Student: The target is a GIY-YIG nuclease family protein from Methanosarcinales, or possibly one domain of it: MNPSYDKGIYTLILQLRESTSQEVGRLGILHLKSGYYAYTGSARGSGGFKRIYRHLNVLCGKNMTRKWHIDHLLPLTSFRCAVASSTAQDLECAVAKGIGLACEPVPGFGCTDCSCISHLHFASGCEDLLDTVMQAHLGAGLSPERLGPSRLAVTETV

The starting design is a 65-residue minibinder: QPPPPFASEAAAEAVRDLAAFMRRLYRENGEGPEQIAEGARNTLTWAYERDGVMRTVTGPEPDDQ

Folding the sequences together gives this model.
């Protein structure tokens, strides 16, 4: 099996319903406001895009591991959708930078192996965030596919 | 009763879409049926609740090593 073609870039779209303070490894305590977050990562290793599934298991509580920065945030959030683009190119930072043109960064988040400002970005609206994420993938020369529902969730309020 | 591996309906749909996406990637790269099945292996079953009804969806097994 040659896993190189199952590599690429993905972005998770998550909702944080209440502002919170969360310790995130060496970043220390982060103050995260309620709203929507886009987390951009790379599908690497033998698992490829199965990493998205790992994130979902951390989010739902099936996986209790807290290794990556995102692992600390996921259990506090509701999943909205994901965007995935197949590529052999190392474009994770390009996509994250593209999102950052329109969305507020959470500085240093997910940046242990790169010089990006952040791989986690905030927006107050879910549809606007999804549009920004799609455009960032397209602007990097990628062909993004949405994983999950195509419209705003019905339960915008609890 | 252990907490269910509950995902929202959105997460369950994403699991189905992820499996289809991965199968398509392998097929488009010339993989035969055996390679396509192996590439999508390690499926997990998620349970979720909608309108008081428990439902399931199956997705790839996570690699958390």
């Amino acid at each position: 099996m040659n896993p190189s073609y199952d590599k690429g870039i993905y972005t998770l779209i998550l909702q944080l319903r209440e502002s919170t303070s969360q310790e995130v490894g060496r970043l220390g305590i982060l103050h995260l406001k309620s709203g929507y977050y886009a987390y951009t990562g790379s599908a690497r290793g033998s698992g490829g895009f199965k990493r998205i599934y790992r994130h979902l298991n951390v989010l739902c509580g099936k996986n209790m591991t807290r290794k990556w920065h995102i692992d600390h945030l996921l259990p506090l959030t509701s999943f909205r959708c994901a965007v995935a683009s197949s590529t052999a190119q190392d474009l994770e930072c390009a996509v994250a930078k593209g999102i950052g043109l329109a969305c507020e960064p959470v500085p240093g988040f997910g940046c242990t192996d790169c010089s990006c400002i952040s791989h986690l970005h905030f927006a107050s609206g879910c549809e606007d965030l999804l549009d920004t994420v799609m455009q960032a993938h397209l602007g990097a020369g990628l062909s993004p596919e949405r994983l999950g529902p195509s419209r705003l969730a019905v339960t915008e309020t609890v | 009763q252990p907490p269910p591996p509950f995902a929202s309906e959105a997460a369950a749909e994403a699991v189905r879409d992820l499996a289809a996406f991965m199968r398509r990637l392998y097929r488009e790269n010339g993989e035969g049926p055996e390679q396509i099945a192996e590439g999508a292996r390690n499926t997990l079953t998620w349970a979720y609740e909608r309108d008081g009804v428990m439902r399931t969806v199956t997705g790839p097994e996570p690699d958390d090593q």

Where do they meet?

Tutor: The binder's first helix lies across a hydrophobic patch formed by target F49, I52, Y53, F79 and L147. Its strands and tail run beside the target's basic K50, R51, R54 and K62. All structures and binding effects here are computed predictions, not measurements.

Student: Take A10L+R24W. In the first helix, A10 touches target P149 and R24 forms a salt bridge with target E145. Is this an upgrade over the start?

Tutor: No, it's a predicted downgrade, so the start stays. The variant has no reliable pose, leaving no contacts to explain it. Tryptophan may be too bulky there, but this pair alone can't assign blame.

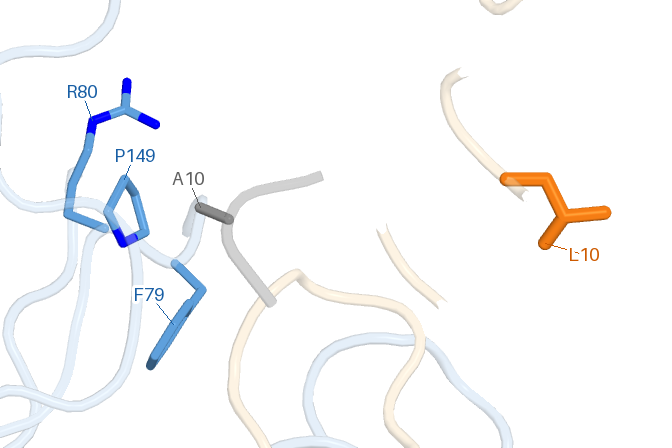
A10L, laid onto the earlier pose, with the old side chain gray, the new one orange, and target F79, R80 and P149 blue. In every panel, a dashed line is a polar contact in that particular model; some don't hold up in repeat predictions, and the text doesn't count them.

Student: Binder loop residue A7 only grazes target C60. In which direction does A7I push binding?

Tutor: Sharply upward in the prediction, making this the best design so far. I7 rests against C60, probably filling space alanine can't reach. Binder V15 and A19 also gain backbone hydrogen bonds to target Y53.

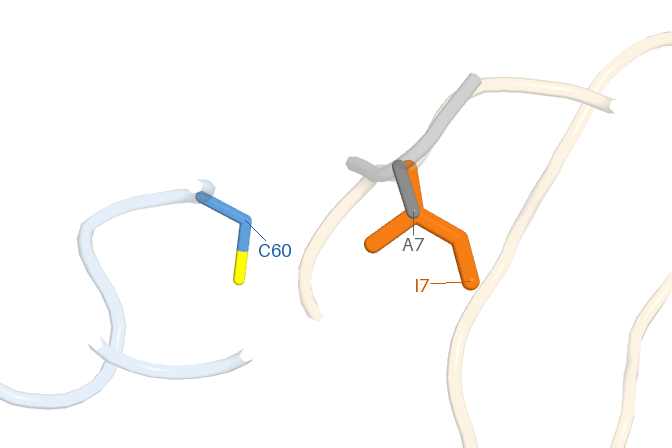
A7I beside target C60.

Student: E28, in the first helix, has no stable target contact. Is the E28A variant a stronger or weaker binder than the best design so far?

Tutor: Neither, it's predicted to be about on par. Alanine finds no partner either. Ties aren't carried forward, so E28 stays.

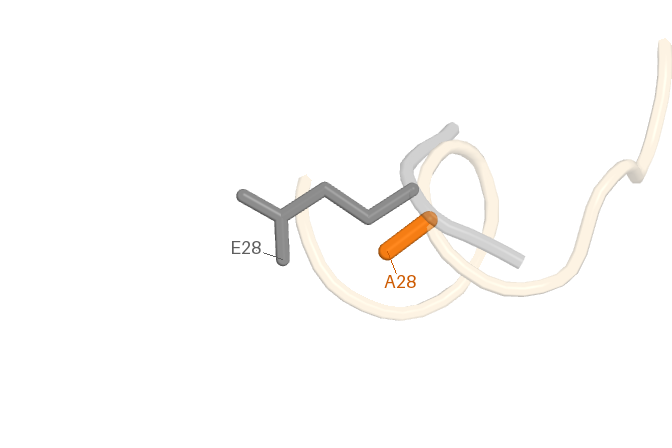
E28A, with no target residue near enough to draw.

Student: G39 in the second helix brushes target K50, and L44 in the first strand leans on target K62. Can I order G39D+L44Q without worrying about losing binding?

Tutor: Yes, binding is expected to improve, and both edits are kept. D39 forms a salt bridge with K50, while Q44 hydrogen-bonds to target N57 and K62. Polar partners seem to suit this basic flank, though either edit could account for the gain.

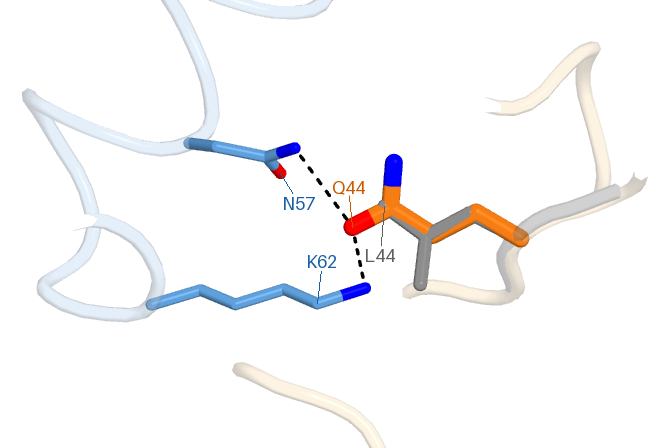
L44Q with target N57 and K62.

Student: F21 in the first helix contacts target F49, A84, E145 and L147, and tail residue E61 pairs with target K62. Is F21L+E61D an upgrade?

Tutor: No, it's a predicted sideways move. L21 only skims the surface and D61 loses the salt bridge. Binder L18 picks up target F49, which might compensate, but the contacts don't fully explain the tie.

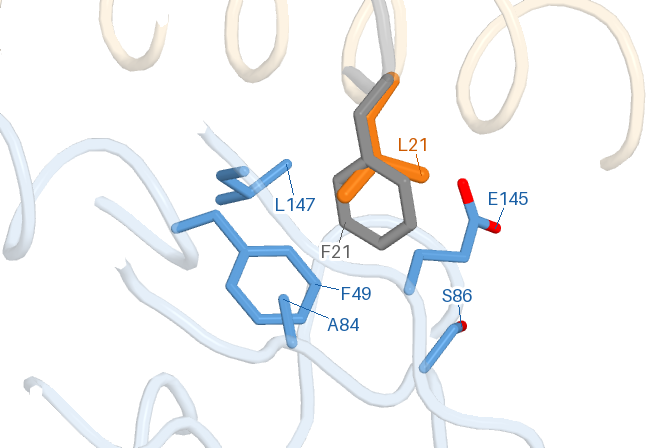
F21L among target F49, A84, E145 and L147.

Student: In the first helix, D17 touches target L147 and hydrogen-bonds to the backbone of target G148, while N29 meets target Y5. Which way does D17E+N29R push binding?

Tutor: Nowhere; predicted binding stays put. Both replacements keep those contacts. Glutamate offers the same carboxylate as aspartate, which probably preserves the hydrogen bond.

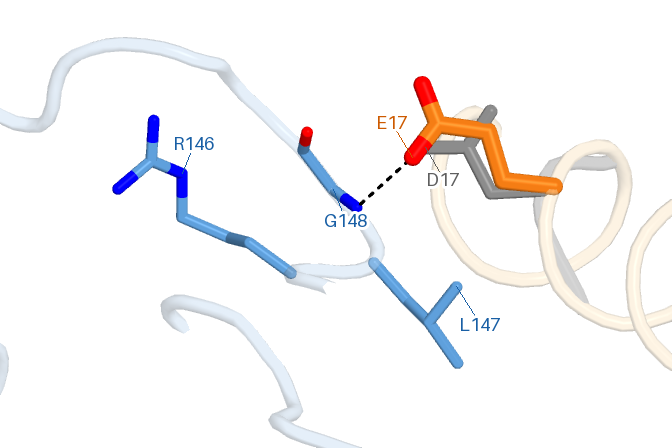
D17E near target R146, L147 and G148.

Student: Neither R16 in the first helix nor R55 in the second strand has a lasting target contact. Is the R16K+R55Y variant stronger or weaker?

Tutor: Neither, it's modelled as about level. The new side chains don't engage the target either, so their chemistry probably matters little to the interface.

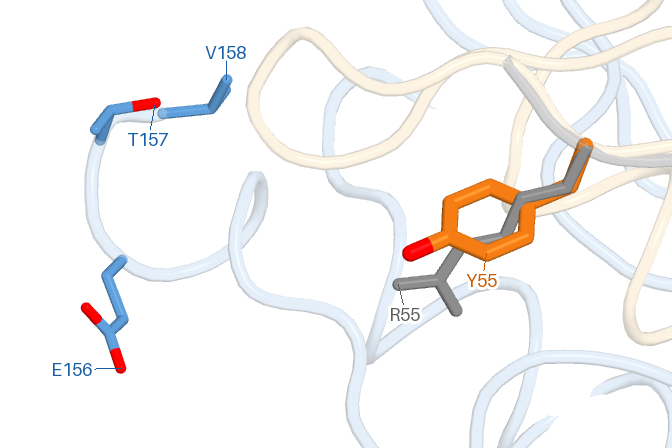
R55Y with target E156, T157 and V158.

Student: L18, midway along the first helix, sits against target I52, Y53 and L147, while binder E28 has no regular partner. Can I order L18G+E28R without risking binding?

Tutor: No, predicted binding drops steeply, and the edits are discarded. No dependable pose emerges. Glycine removes a central hydrophobic side chain and tends to destabilize helices, so L18G is the likelier cause, although it isn't tested alone.

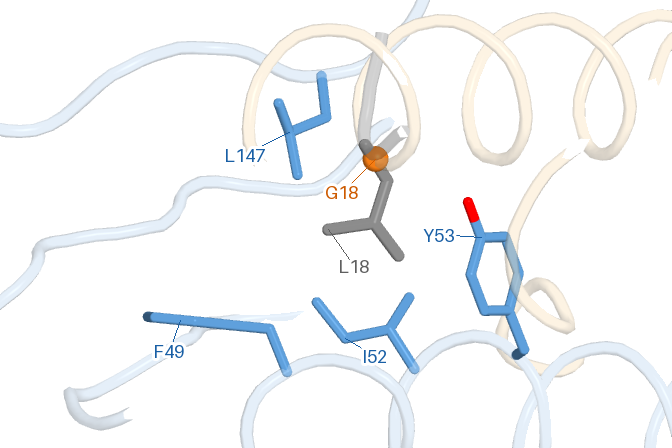
L18G, laid onto the earlier pose, with target F49, I52, Y53 and L147.

Student: One helical turn from L18, binder A14 touches target F79 and L147. Is A14L+L18M an upgrade?

Tutor: No, the prediction makes it a sideways move. Both positions keep their partners, with L14 adding target I52 and M18 adding target F49. The patch seems to accept other hydrophobic shapes without rewarding every extra contact.

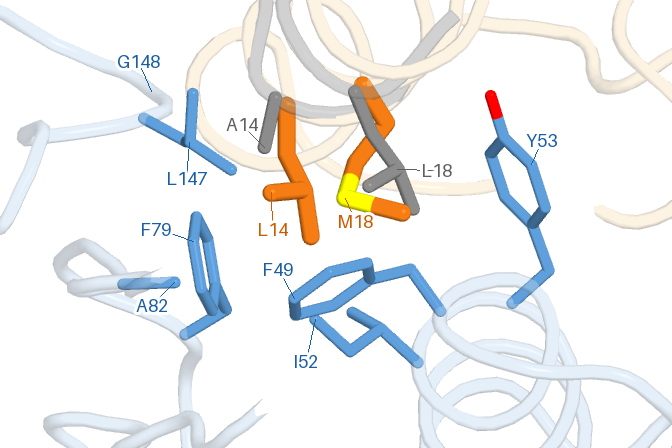
A14L+L18M against target F49, I52, Y53, F79 and L147.

Student: So binder A14 still faces target F79 and L147, and binder A19 has its backbone hydrogen bond to target Y53. In which direction does A14V+A19W push binding?

Tutor: Upward, as computed, and this becomes the best design so far. V14 contacts target F79 and C81, while W19 keeps the backbone bond. Binder I7 and W46 also reach target L56, and binder Y26 meets target D6. The binder may settle more snugly overall, but neither edit can be credited alone.

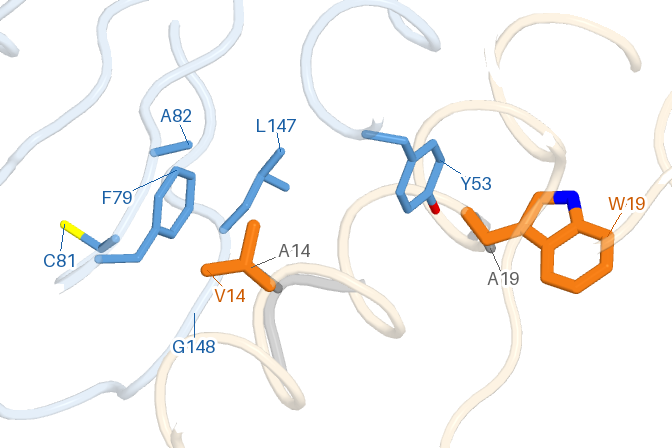
A14V+A19W with target Y53, F79, C81 and L147.

Student: Early in the first helix, E9 has no firm contact and A10 touches target P149. Is the E9Q+A10L variant stronger or weaker?

Tutor: Neither, it's predicted to be on par. Q9 stays unengaged, and L10 trades P149 for target R80. Tolerance of leucine here casts suspicion on R24W in the earlier pair, although the surrounding design has changed.

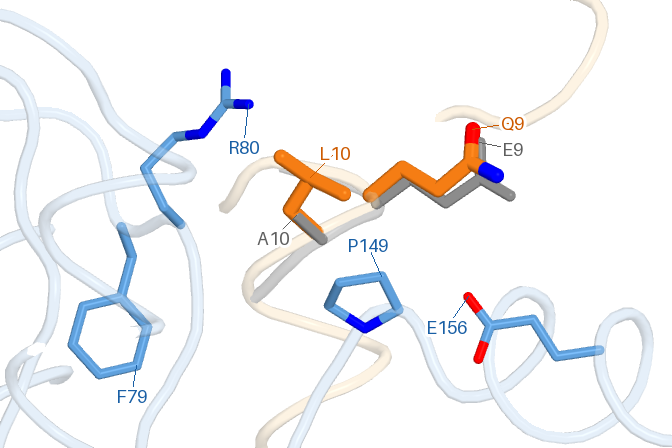
E9Q+A10L near target F79, R80 and P149.

Student: Binder R24 still forms its salt bridge with target E145. Can I order R24N without losing binding?

Tutor: Yes, binding is expected to hold steady. N24 makes no consistent contact, so the bridge appears dispensable, perhaps because water competes for those charges. Losing it is therefore unlikely to explain the drop with A10L+R24W.

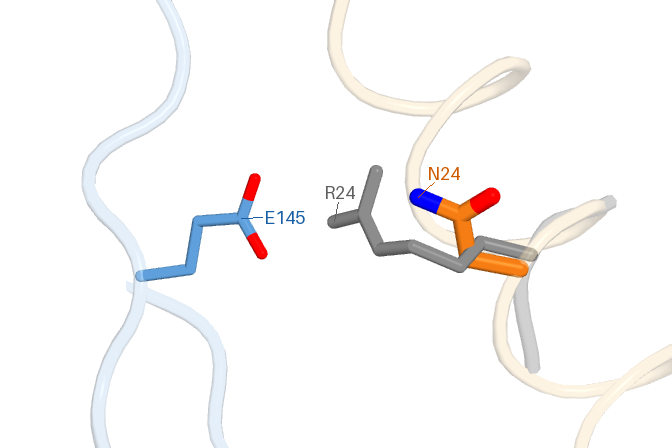
R24N beside target E145.

Student: W46 in the first strand lies against target Y53 and L56 and hydrogen-bonds to target N57, while binder E9 remains free. Is E9K+W46Y an upgrade?

Tutor: No, it's computed as a sideways move. Y46 keeps L56 and the N57 bond, exchanging Y53 for target C60, and K9 finds no partner. Tyrosine, like tryptophan, combines a ring with a hydrogen-bond donor, which may be enough here.

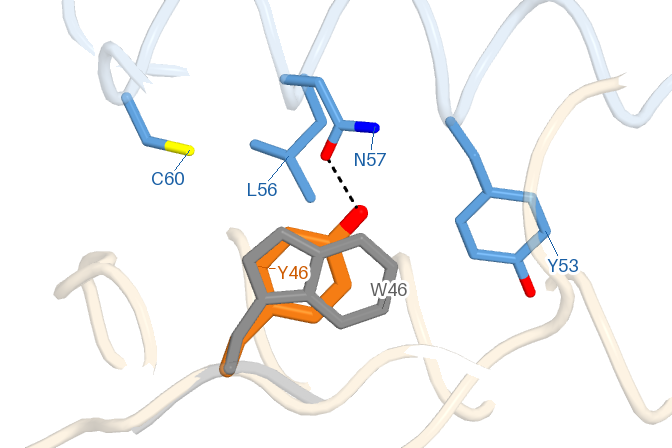
W46Y with target Y53, L56, N57 and C60.

Student: Binder V14 contacts target F79 and C81, and its neighbor V15 meets target Y53 through packing and a backbone hydrogen bond. Where does V14F+V15I push binding?

Tutor: Nowhere, according to the prediction. F14 spreads across target I52, L56, F79, A82, L147 and G148, and I15 adds L56. However, binder I7 and W46 lose L56, so the larger residues may simply redistribute the packing.

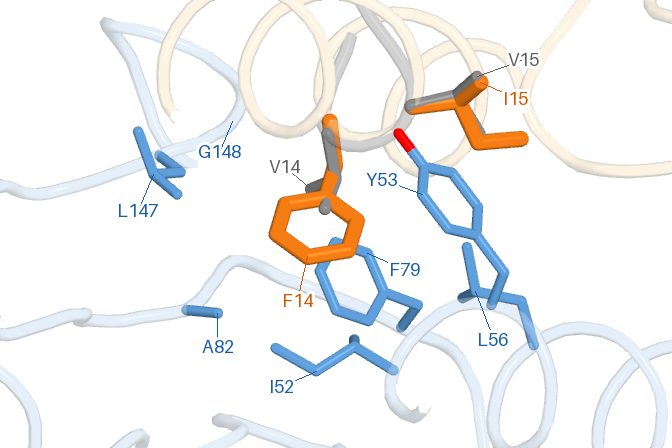
V14F+V15I among target I52, Y53, L56, F79 and L147.

Student: M22 in the first helix rests on target F49 and K50, while E31 in the second sits near the similarly charged target D6. Is the M22L+E31D variant stronger or weaker?

Tutor: Neither, predicted binding is about equal. L22 only brushes target F49, K50 and Y53, and D31 has no persistent contact. Reduced repulsion might offset looser packing, or both effects may be small.

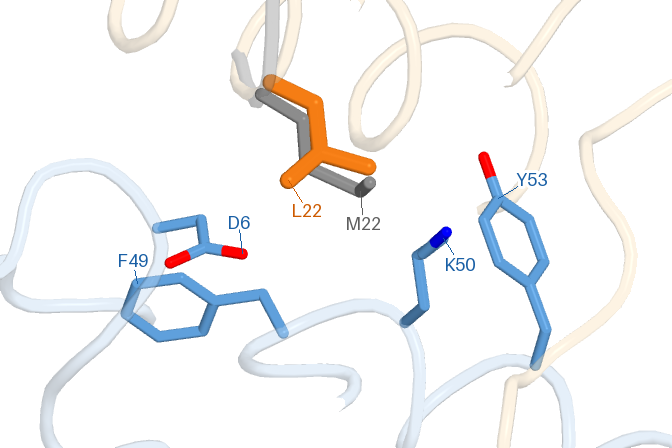
M22L near target D6, F49, K50 and Y53.

Student: Binder Q44 hydrogen-bonds to target N57 and K62, and tail residue D64 pairs with target R51. Can I order Q44R+D64E without worrying about binding?

Tutor: Yes, it's predicted to hold. E64 keeps the salt bridge and adds contacts with target R54 and W68. R44 puts positive charge beside K62, and binder E61 and D63 lose their salt bridges. The gains and losses plausibly cancel.

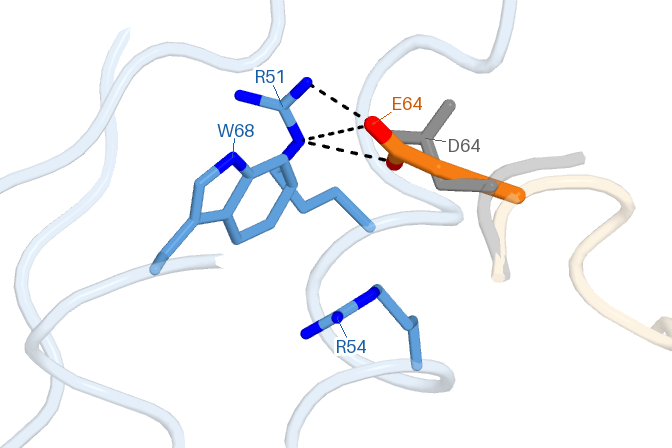
D64E with target R51, R54 and W68.

Student: In the first helix, E13 lies against target G148 and P149, and E9 still lacks a partner. Is E9D+E13Q an upgrade?

Tutor: No, it's modelled as a sideways move. Q13 keeps the same contacts and D9 gains none, suggesting that position 13 doesn't need its charge.

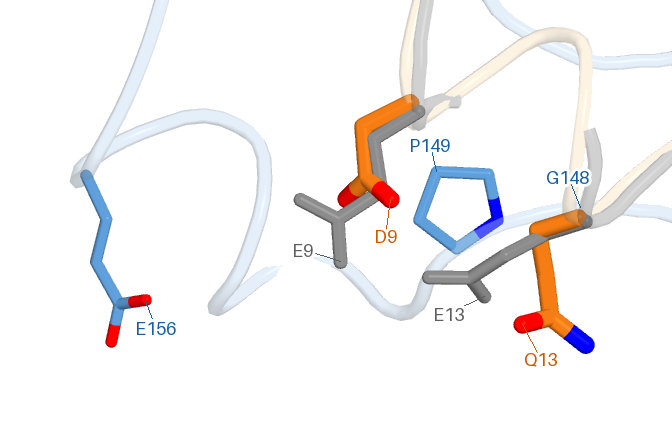
E9D+E13Q near target G148, P149 and E156.

Student: Which design ranks best overall?

Tutor: The one carrying A7I+A14V+A19W+G39D+L44Q, predicted to bind far better than the start, with a confidently modelled interface: QPPPPFISEAAAEVVRDLWAFMRRLYRENGEGPEQIAEDARNTQTWAYERDGVMRTVTGPEPDDQ

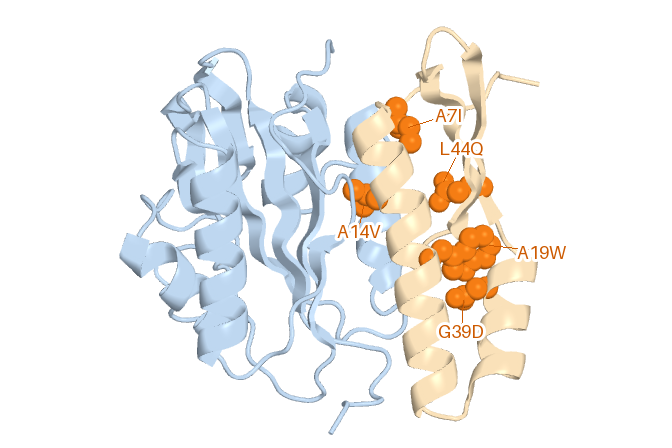
The whole final complex, with the target pale blue, the binder pale orange and side chains that differ from the start as orange spheres.

Student: What does this target want from a binder?

Tutor: The predictions favor a hydrophobic helix face, with binder positions 14, 15, 18, 21 and 22 covering target F49, I52, Y53, F79 and L147. Leucine or methionine serves at 18. Valine at 14 with tryptophan at 19 is favored, while variants with larger residues at 14 bring no gain. The clearest single benefit is isoleucine at 7, reaching target C60.

Around that core, they favor aspartate at 39 facing target K50 together with glutamine at 44 facing target N57 and K62. The best design also keeps a hydrogen-bonding aromatic at 46, a carboxylate at 17 for the backbone of target G148, and an acidic tail along the basic flank. Binder positions 9, 16 and 55 tolerate the replacements tried.

The predictions argue against glycine at 18 and, less firmly, tryptophan at 24, though each appears only alongside another edit.